# Side-chain substitutions in a minibinder for 5-formyltetrahydrofolate cyclo-ligase

A phenylalanine on a strand of the target, 5-formyltetrahydrofolate cyclo-ligase, gave this binding site its character. With neighbouring leucines and an isoleucine it formed a hydrophobic patch, bordered by loops rich in charged residues.

Target sequence: MTKQELRLYFKEFLIKNQDKINYDLFKNSLINKINLLLKELKVQTIGLYYPLKYEINLLEITNLQPEIKFFLPKIIADEIKYCSYKSNDELVLGEFKTYEPLNNDFFIPELVIIPGRAFSNEGYRLGYGKGHFDRYLNNNRDILAVGVCLKEQLIDNFPVEPHDRKLDFVISV

Starting binder, 63 residues: SIEGMTRAELHAVLKVLVEEYLDLRAEAKREGEAGHRRLARRIEDVGREPIRYYRAVIDAVDA

In silico complex, binder last:
């Protein structure tokens, strides 16, 4: 069971089940669980993600947490840069099929919320194969990293390599 | 250790474990790259407990 086989399996799982997934219910549950965790962490700056197709859209959290500054990632020279984001800011389609902020107000958030194909109970993440988040987290070791997924994406057994960064928390719904 | 704990007990332990974990990471940050190398194994070991207890809290909420 290779990483590439798992990426394909979970991609096909999400595509096949998209009409059966209650994204609004899962969004609300995930936001509630995130808020429970944030209560203990006391962070003021958070990197979000712009949801790909079949990812839970958490952007609403920017309206629900007015005391927190939020950021979205942009890819510049094959590296992640987080840029300030407020509700309804203009976004443009980036090279990797995500929408990105227009501004270049770069910042290193205290905490980042990260999607993926699958996660382990120990906190390892299976991404999309480009390594952008792995490099960003390895270059910014002080960032708290929180993975988010459906419970079906949380598995006990997938390959972990020595340089894979373990996330600090994983939240499933 | 988690077995038989109430939601309130799990939350209280989680708070302590998170504080311990964050304190250790702050120690590493103050020392820079040398601190991260020196404390890497301890950060990994200590960091397992907040994950376990957070999951137990979430499971108790979902029940």
């Amino acid at each position: 069971m290779t990483k590439q086989e798992l990426r394909l399996y979970f991609k096909e799982f999400l595509i096949k089940n998209q009409d059966k997934i209650n994204y609004d219910l899962f969004k609300n549950s995930l936001i509630n669980k995130i808020n429970l965790l944030l209560k203990e962490l006391k962070v003021q700056t958070i990197g979000l993600y712009y949801p790909l197709k079949y990812e839970i859209n958490l952007l609403e959290i920017t309206n629900l947490q007015p005391e927190i500054k939020f950021f979205l990632p942009k890819i510049i020279a094959d590296e992640i840069k987080y840029c300030s984001y407020k509700s309804n800011d203009e976004l443009v389609l980036g090279e990797f099929k995500t929408y990105e902020p227009l501004n270049n107000d770069f910042f290193i958030p205290e905490l980042v919320i990260i999607p993926g194909r699958a996660f382990s109970n120990e906190g390892y993440r299976l991404g999309y194969g480009k390594g952008h988040f792995d490099r960003y987290l390895n270059n910014n070791r002080d960032i708290l990293a929180v993975g988010v997924c459906l419970k079906e994406q949380l598995i006990d057994n997938f390959p972990v390599e020595p340089h894979d960064r373990k996330l600090d928390f994983v939240i499933s719904v | 250790s988690i077995e038989g704990m109430t939601r309130a007990e799990l939350h209280a332990v989680l708070k302590v474990l998170v504080e311990e974990y964050l304190d250790l990471r702050a120690e590493a940050k103050r020392e820079g790259e040398a601190g991260h190398r020196r404390l890497a194994r301890r950060i990994e070991d200590v960091g397992r407990e907040p994950i376990r207890y957070y999951r137990a809290v979430i499971d108790a909420v979902d029940a």

All structures and binding effects described here were computed, and none is an experimental finding.

In the starting model, the binder's second helix laid Pro50 and Tyr54 against that phenylalanine, Phe169, while its first helix reached the target loop from Arg141 to Ile143. Each variant made one substitution in the parent sequence, meaning the best binder design up to that point.

## Arg25 to Met

Computed against the parent sequence, Arg25 to Met was strongly negative for binding. From the first helix, the arginine had hydrogen-bonded to the backbone of target Arg141, Asp142 and Ile143, rested against Leu144 and formed a salt bridge with Asp168. The variant could not be placed reliably on the target. Methionine is long but has no charge or hydrogen-bond donor in its side chain, which probably explained the loss.

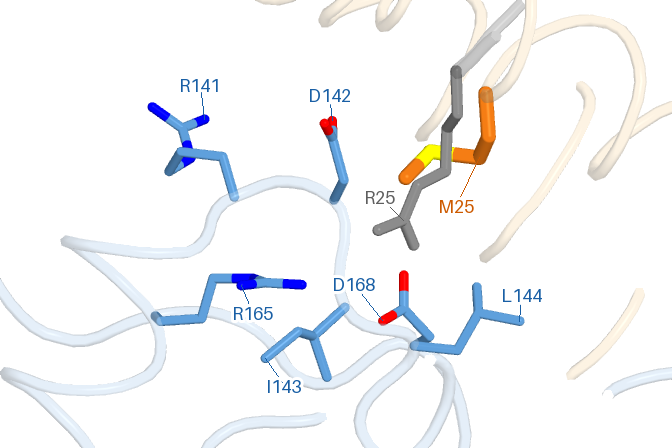
Binder Arg25 to Met near target Arg141 to Leu144 and Asp168, with the old side chain gray, the new one orange and target residues blue. Dashes in these pictures mark polar contacts in a single prediction; the text counts only contacts that most of the models share.

## His11 to Glu

Introduced into this binder, His11 to Glu was a predicted improvement for binding. The first-helix histidine had leaned on target Leu36, whereas glutamate only grazed Leu36 and Glu40. Binder Lys15 also came close to the like-charged target Lys42. These contacts did not explain the gain. Glu11 was carried forward into the parent sequence.

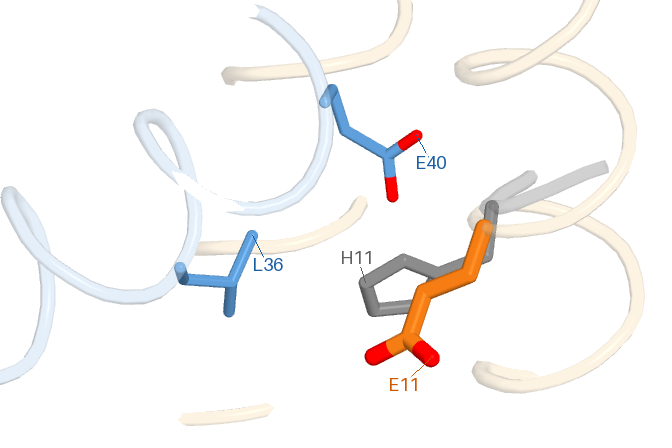
Binder His11 to Glu beside target Leu36 and Glu40.

## Arg7 to Lys

Against the target, the Arg7 to Lys form was predicted to perform far worse than the parent sequence. This first-helix arginine had only brushed target Leu36, and lysine made no lasting contact. The binder shifted, with its Tyr21 meeting target Phe169 and its Pro50 leaving that ring. Why such a conservative exchange mattered so much was unclear.

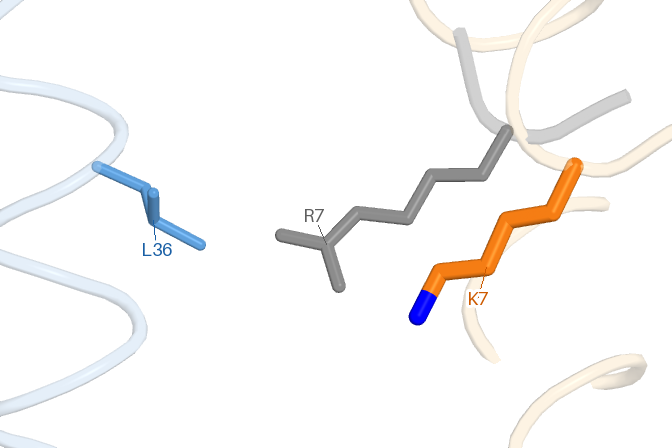
Binder Arg7 to Lys with target Leu36.

## Arg55 to Gln

The model output for Arg55 to Gln was essentially unaltered binding. On the second helix, arginine had hydrogen-bonded to target Asn121, while glutamine made only glancing contact with target Val170. That hydrogen bond therefore seemed dispensable, at least with another polar side chain in place. The parent sequence kept Arg55.

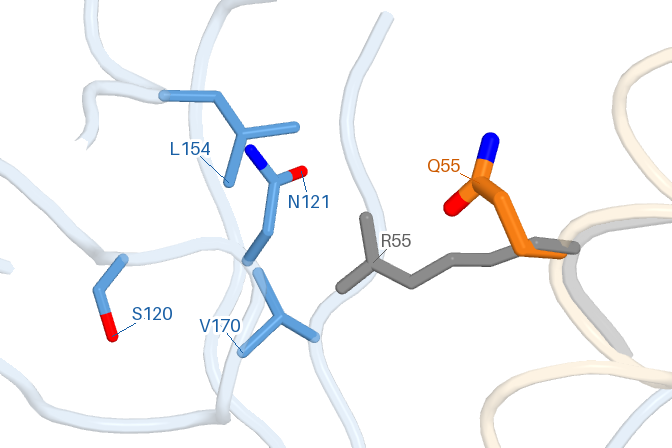
Binder Arg55 to Gln near target Asn121 and Val170.

## Lys29 to Leu

The predicted affinity conferred by Lys29 to Leu trailed that of the parent sequence. Lysine, on the first helix, had lain against target Asp142. Leucine touched both Arg141 and Asp142, but the binder moved and its His36 lost hold of those same residues. A positive side chain may suit the acidic Asp142 better than a hydrocarbon does.

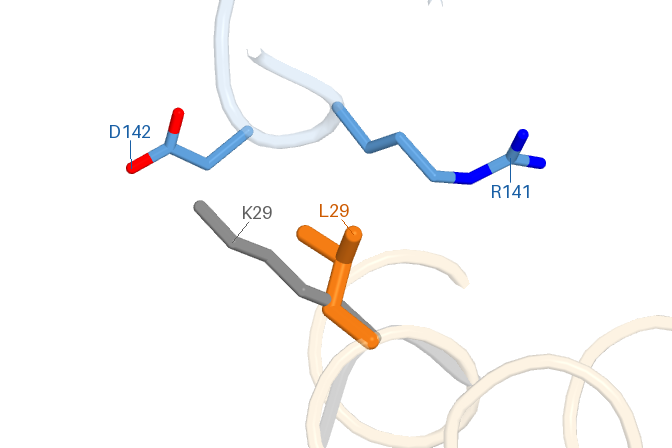
Binder Lys29 to Leu beside target Arg141 and Asp142, with the old binder laid onto the new pose.

## Glu33 to Leu

Compared with the parent sequence, Glu33 to Leu was computed to be strongly negative for binding. Both side chains at this second-helix position only skimmed target Arg141, and binder Leu14 lost contact with target Glu40. The glutamate had formed a salt bridge with Arg141 in the starting design, so lost charge attraction was a plausible cause, although the light contact did not account for so large a drop.

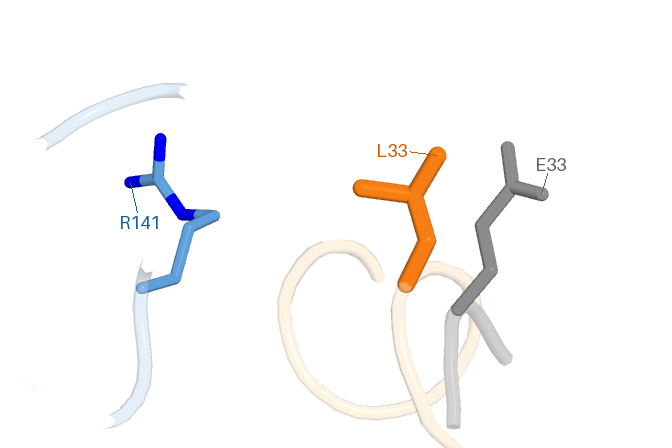
Binder Glu33 to Leu beside target Arg141.

## Ile58 to Phe

In this binder, Ile58 to Phe was modelled as a neutral change for binding. Isoleucine on the second helix had touched target Lys33, and the larger ring reached Leu36 and Ile171 as well. However, binder His36 and Tyr54 lost their hydrogen bonds to the target. The gains and losses may have cancelled, and Ile58 stayed.

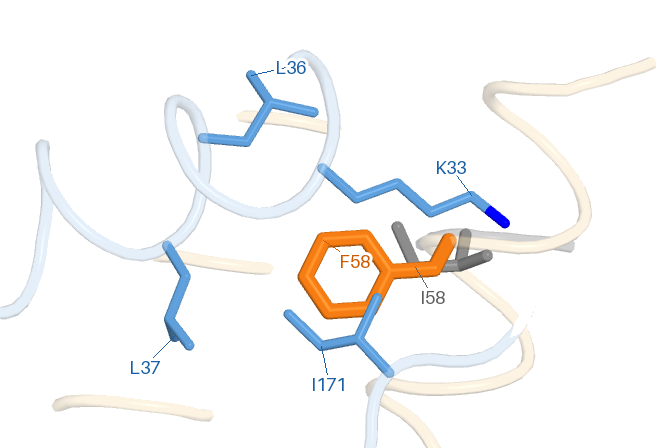
Binder Ile58 to Phe among target Lys33, Leu36, Leu37 and Ile171.

## Val61 to Leu

The Val61 to Leu form performed far worse against the target than the parent sequence in the predictions. Valine, near the end of the second helix, had made marginal contact with target Leu36, and the variant had no dependable binding position. Leucine may have been awkward to accommodate, but the contacts could not establish that.

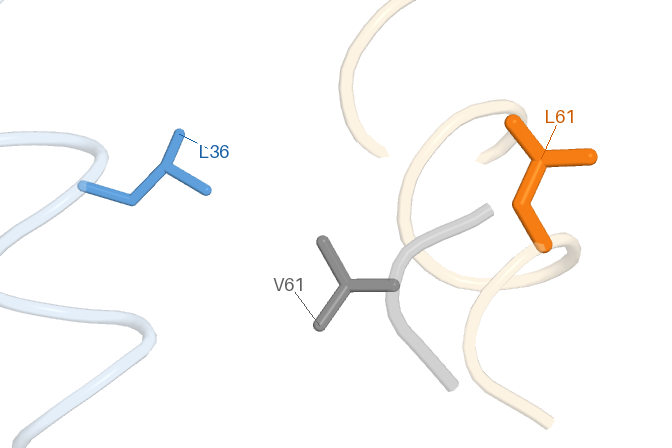
Binder Val61 to Leu near target Leu36, with the variant laid onto the earlier design's pose.

## Lys29 to Thr

For Lys29 to Thr, the model returned severely impaired binding. The lysine that had rested on target Asp142 was gone, and no trustworthy arrangement of the complex emerged. Like leucine, threonine lacks lysine's reach and charge. Its branching next to the backbone is also unfavorable in helices, which might explain the heavier penalty.

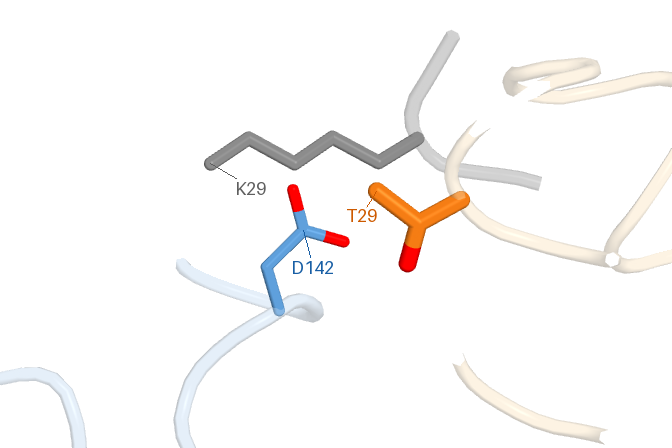
Binder Lys29 to Thr with target Asp142.

## Tyr54 to Trp

The affinity expected from Tyr54 to Trp exceeded that of the parent sequence. Tyrosine, on the second helix, had covered target Leu37, Phe169 and Ile171 and hydrogen-bonded to the backbone of Lys33. Tryptophan kept that packing, extended it to target Lys33 and Leu36, and bonded instead to the backbone of Val170. Its broad indole ring probably filled the hydrophobic patch more fully while still offering a donor. Trp54 joined Glu11 in the parent sequence.

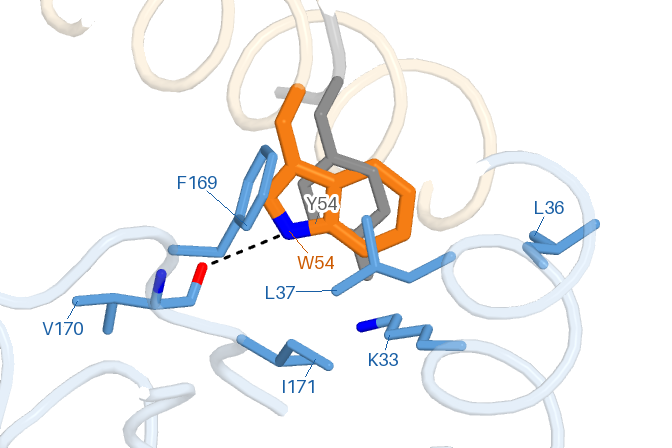
Binder Tyr54 to Trp among target Lys33, Leu36, Leu37, Phe169, Val170 and Ile171.

## His36 to Arg

Computed against the updated parent sequence, His36 to Arg was negative for binding. The second-helix histidine had nestled against target Arg141 and hydrogen-bonded to Asp142. Arginine formed a salt bridge with Asp142 but gave up the Arg141 contact. A compact, largely neutral ring may fit these adjacent opposite charges better than a long cation does.

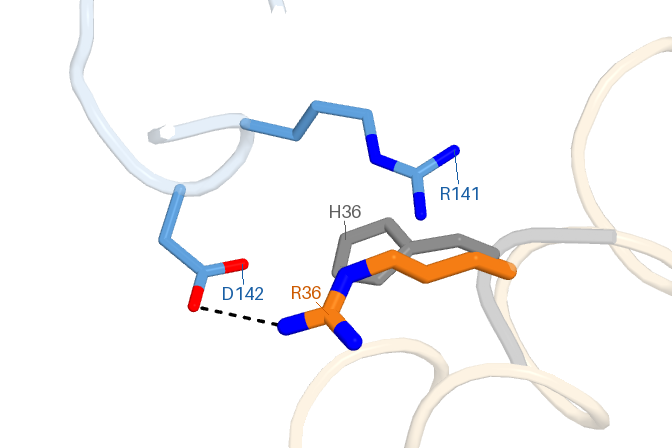
Binder His36 to Arg beside target Arg141 and Asp142.

## Asp62 to Lys

Placed in this binder, Asp62 to Lys was a major predicted setback for binding. At the end of the second helix, aspartate had formed salt bridges with target Lys33 and Lys151. Lysine lost both and put a positive charge beside Lys151, while binder Trp54 lost its hydrogen bond. Exchanging attraction for repulsion probably contributed to the drop.

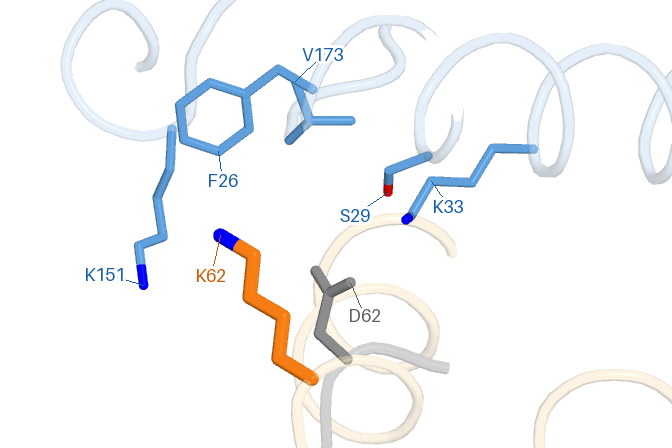
Binder Asp62 to Lys near target Lys33 and Lys151.

## Arg25 to Asn

Modelled against the target, the Arg25 to Asn form fared far worse than the parent sequence. Arginine had tied the backbone of target Arg141 to Ile143 together with Asp168, and without it the binder's placement was again uncertain. Asparagine can donate hydrogen bonds but is short and uncharged. Taken with the methionine variant, this suggested that neither length nor polarity alone was enough.

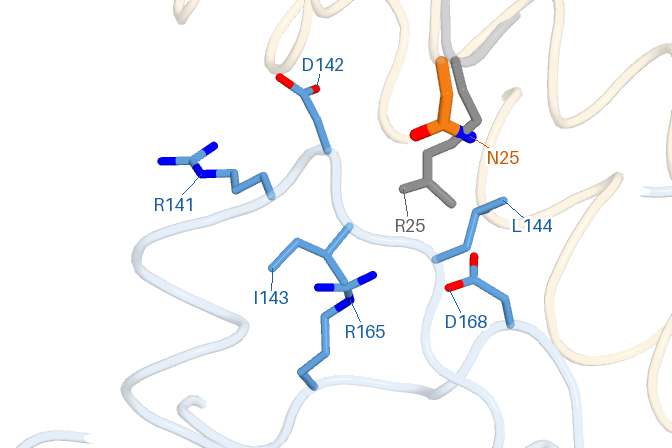
Binder Arg25 to Asn near target Arg141 to Leu144 and Asp168, with the variant laid onto the earlier design's pose.

## Arg55 to Leu

The model's result for Arg55 to Leu was impaired binding. Arginine had hydrogen-bonded to target Asn121 and touched Leu154. Leucine instead met target Lys33, Leu36 and Ile171 in a shifted pose, where binder Arg25 and His36 lost hydrogen bonds to the Arg141 loop. Unlike glutamine, leucine may have drawn this position toward the hydrophobic patch at the loop's expense.

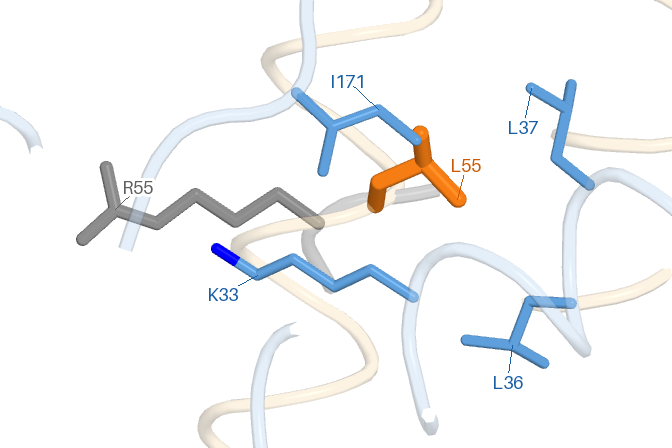
Binder Arg55 to Leu near target Lys33, Leu36 and Ile171, with the old binder laid onto the new pose.

## Asp62 to Ile

With Asp62 to Ile, computed affinity fell short of that of the parent sequence. Isoleucine traded the salt bridges to target Lys33 and Lys151 for packing against Asn32, Lys33 and Leu36. Meanwhile, binder Trp54 lost touch with target Lys33 and Leu36. The new nonpolar contact apparently did not repay these losses.

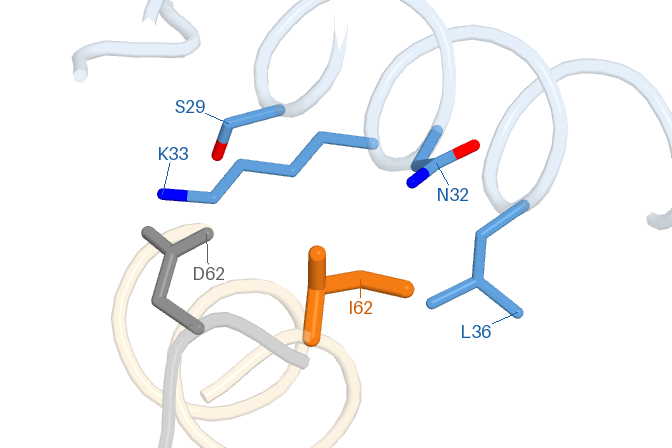
Binder Asp62 to Ile near target Asn32, Lys33 and Leu36, with the old binder laid onto the new pose.

## Ile51 to Arg

Set against the parent sequence, Ile51 to Arg was computed to be positive for binding. The second-helix isoleucine had rested on target Phe169. Arginine hydrogen-bonded to the backbone of target Leu167 and Asp168. It also approached the like-charged target Lys166, but binder Glu44 gained a salt bridge to that lysine, perhaps easing the repulsion. Arg51 was carried forward with Glu11 and Trp54.

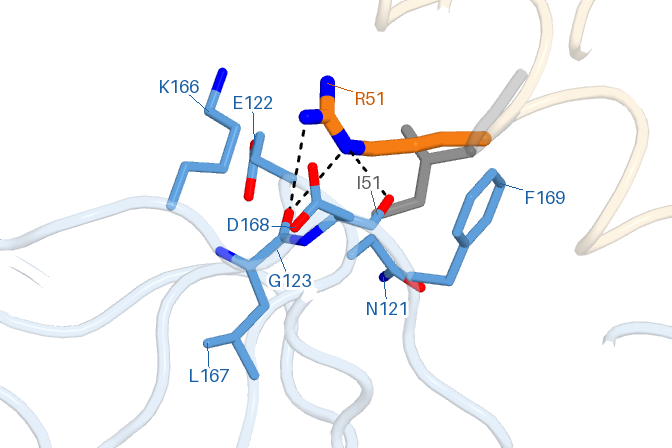
Binder Ile51 to Arg beside target Lys166, Leu167, Asp168 and Phe169.

## Asp45 to Arg

Introduced into the binder, Asp45 to Arg was predicted to be neutral for binding. Neither side chain at this second-helix position held a contact with the target, which probably explained why even a charge reversal was tolerated. The parent sequence retained Asp45.

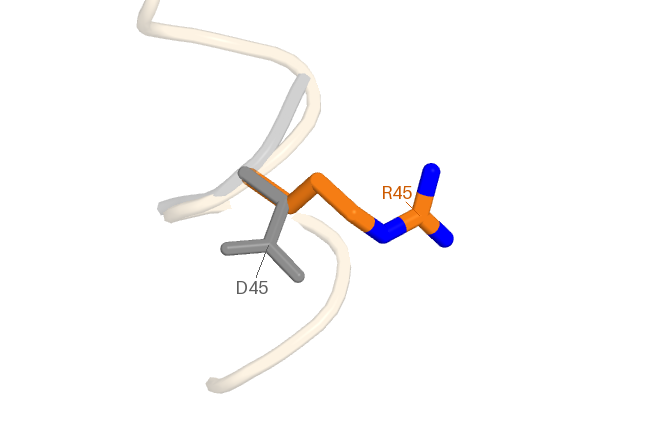
Binder Asp45 to Arg, with no target residue close enough to be drawn.

## Asp62 to Glu

Against the target, the Asp62 to Glu form was predicted to perform far worse than the parent sequence. Glutamate kept the salt bridges to target Lys33 and Lys151 and added packing against Lys33, so the contacts did not explain the loss. Alongside the lysine and isoleucine variants, it suggested that aspartate's short reach mattered as well as its charge.

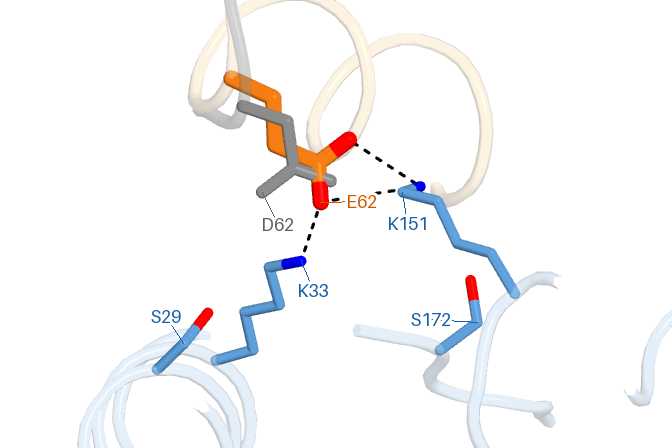
Binder Asp62 to Glu near target Lys33 and Lys151.

## The final design and what the target wants

The best design overall combined His11 to Glu, Tyr54 to Trp and Ile51 to Arg. It was predicted to bind far better than the starting binder, with a confidently modelled interface.

Final sequence: SIEGMTRAELEAVLKVLVEEYLDLRAEAKREGEAGHRRLARRIEDVGREPRRYWRAVIDAVDA

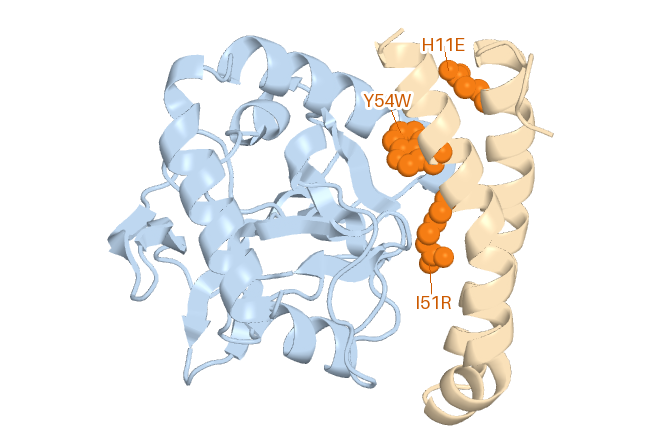
The whole final complex, with the target pale blue, the binder pale orange and the side chains that differ from the start as orange spheres.

The predictions favored a large aromatic side chain flanked by well-fitted polar contacts. At binder position 54, tryptophan covered the target patch around Phe169 and bonded to the backbone of Val170. Arginines at binder positions 25 and 51 supplied long donors for the target backbone around Asp142 and Asp168. Binder Lys29, Glu33 and His36 were preferred beside target Arg141 and Asp142, as was a short acid at position 62 for target Lys33 and Lys151. Glutamate was favored over histidine at binder position 11, for no evident structural reason.

Binder positions 45, 55 and 58 tolerated arginine, glutamine and phenylalanine respectively, without gain. The predictions argued against replacing binder Arg25 or Asp62, against leucine at positions 29, 33 and 55, and against assuming that conservative exchanges at lightly contacting positions such as 7 and 61 were safe.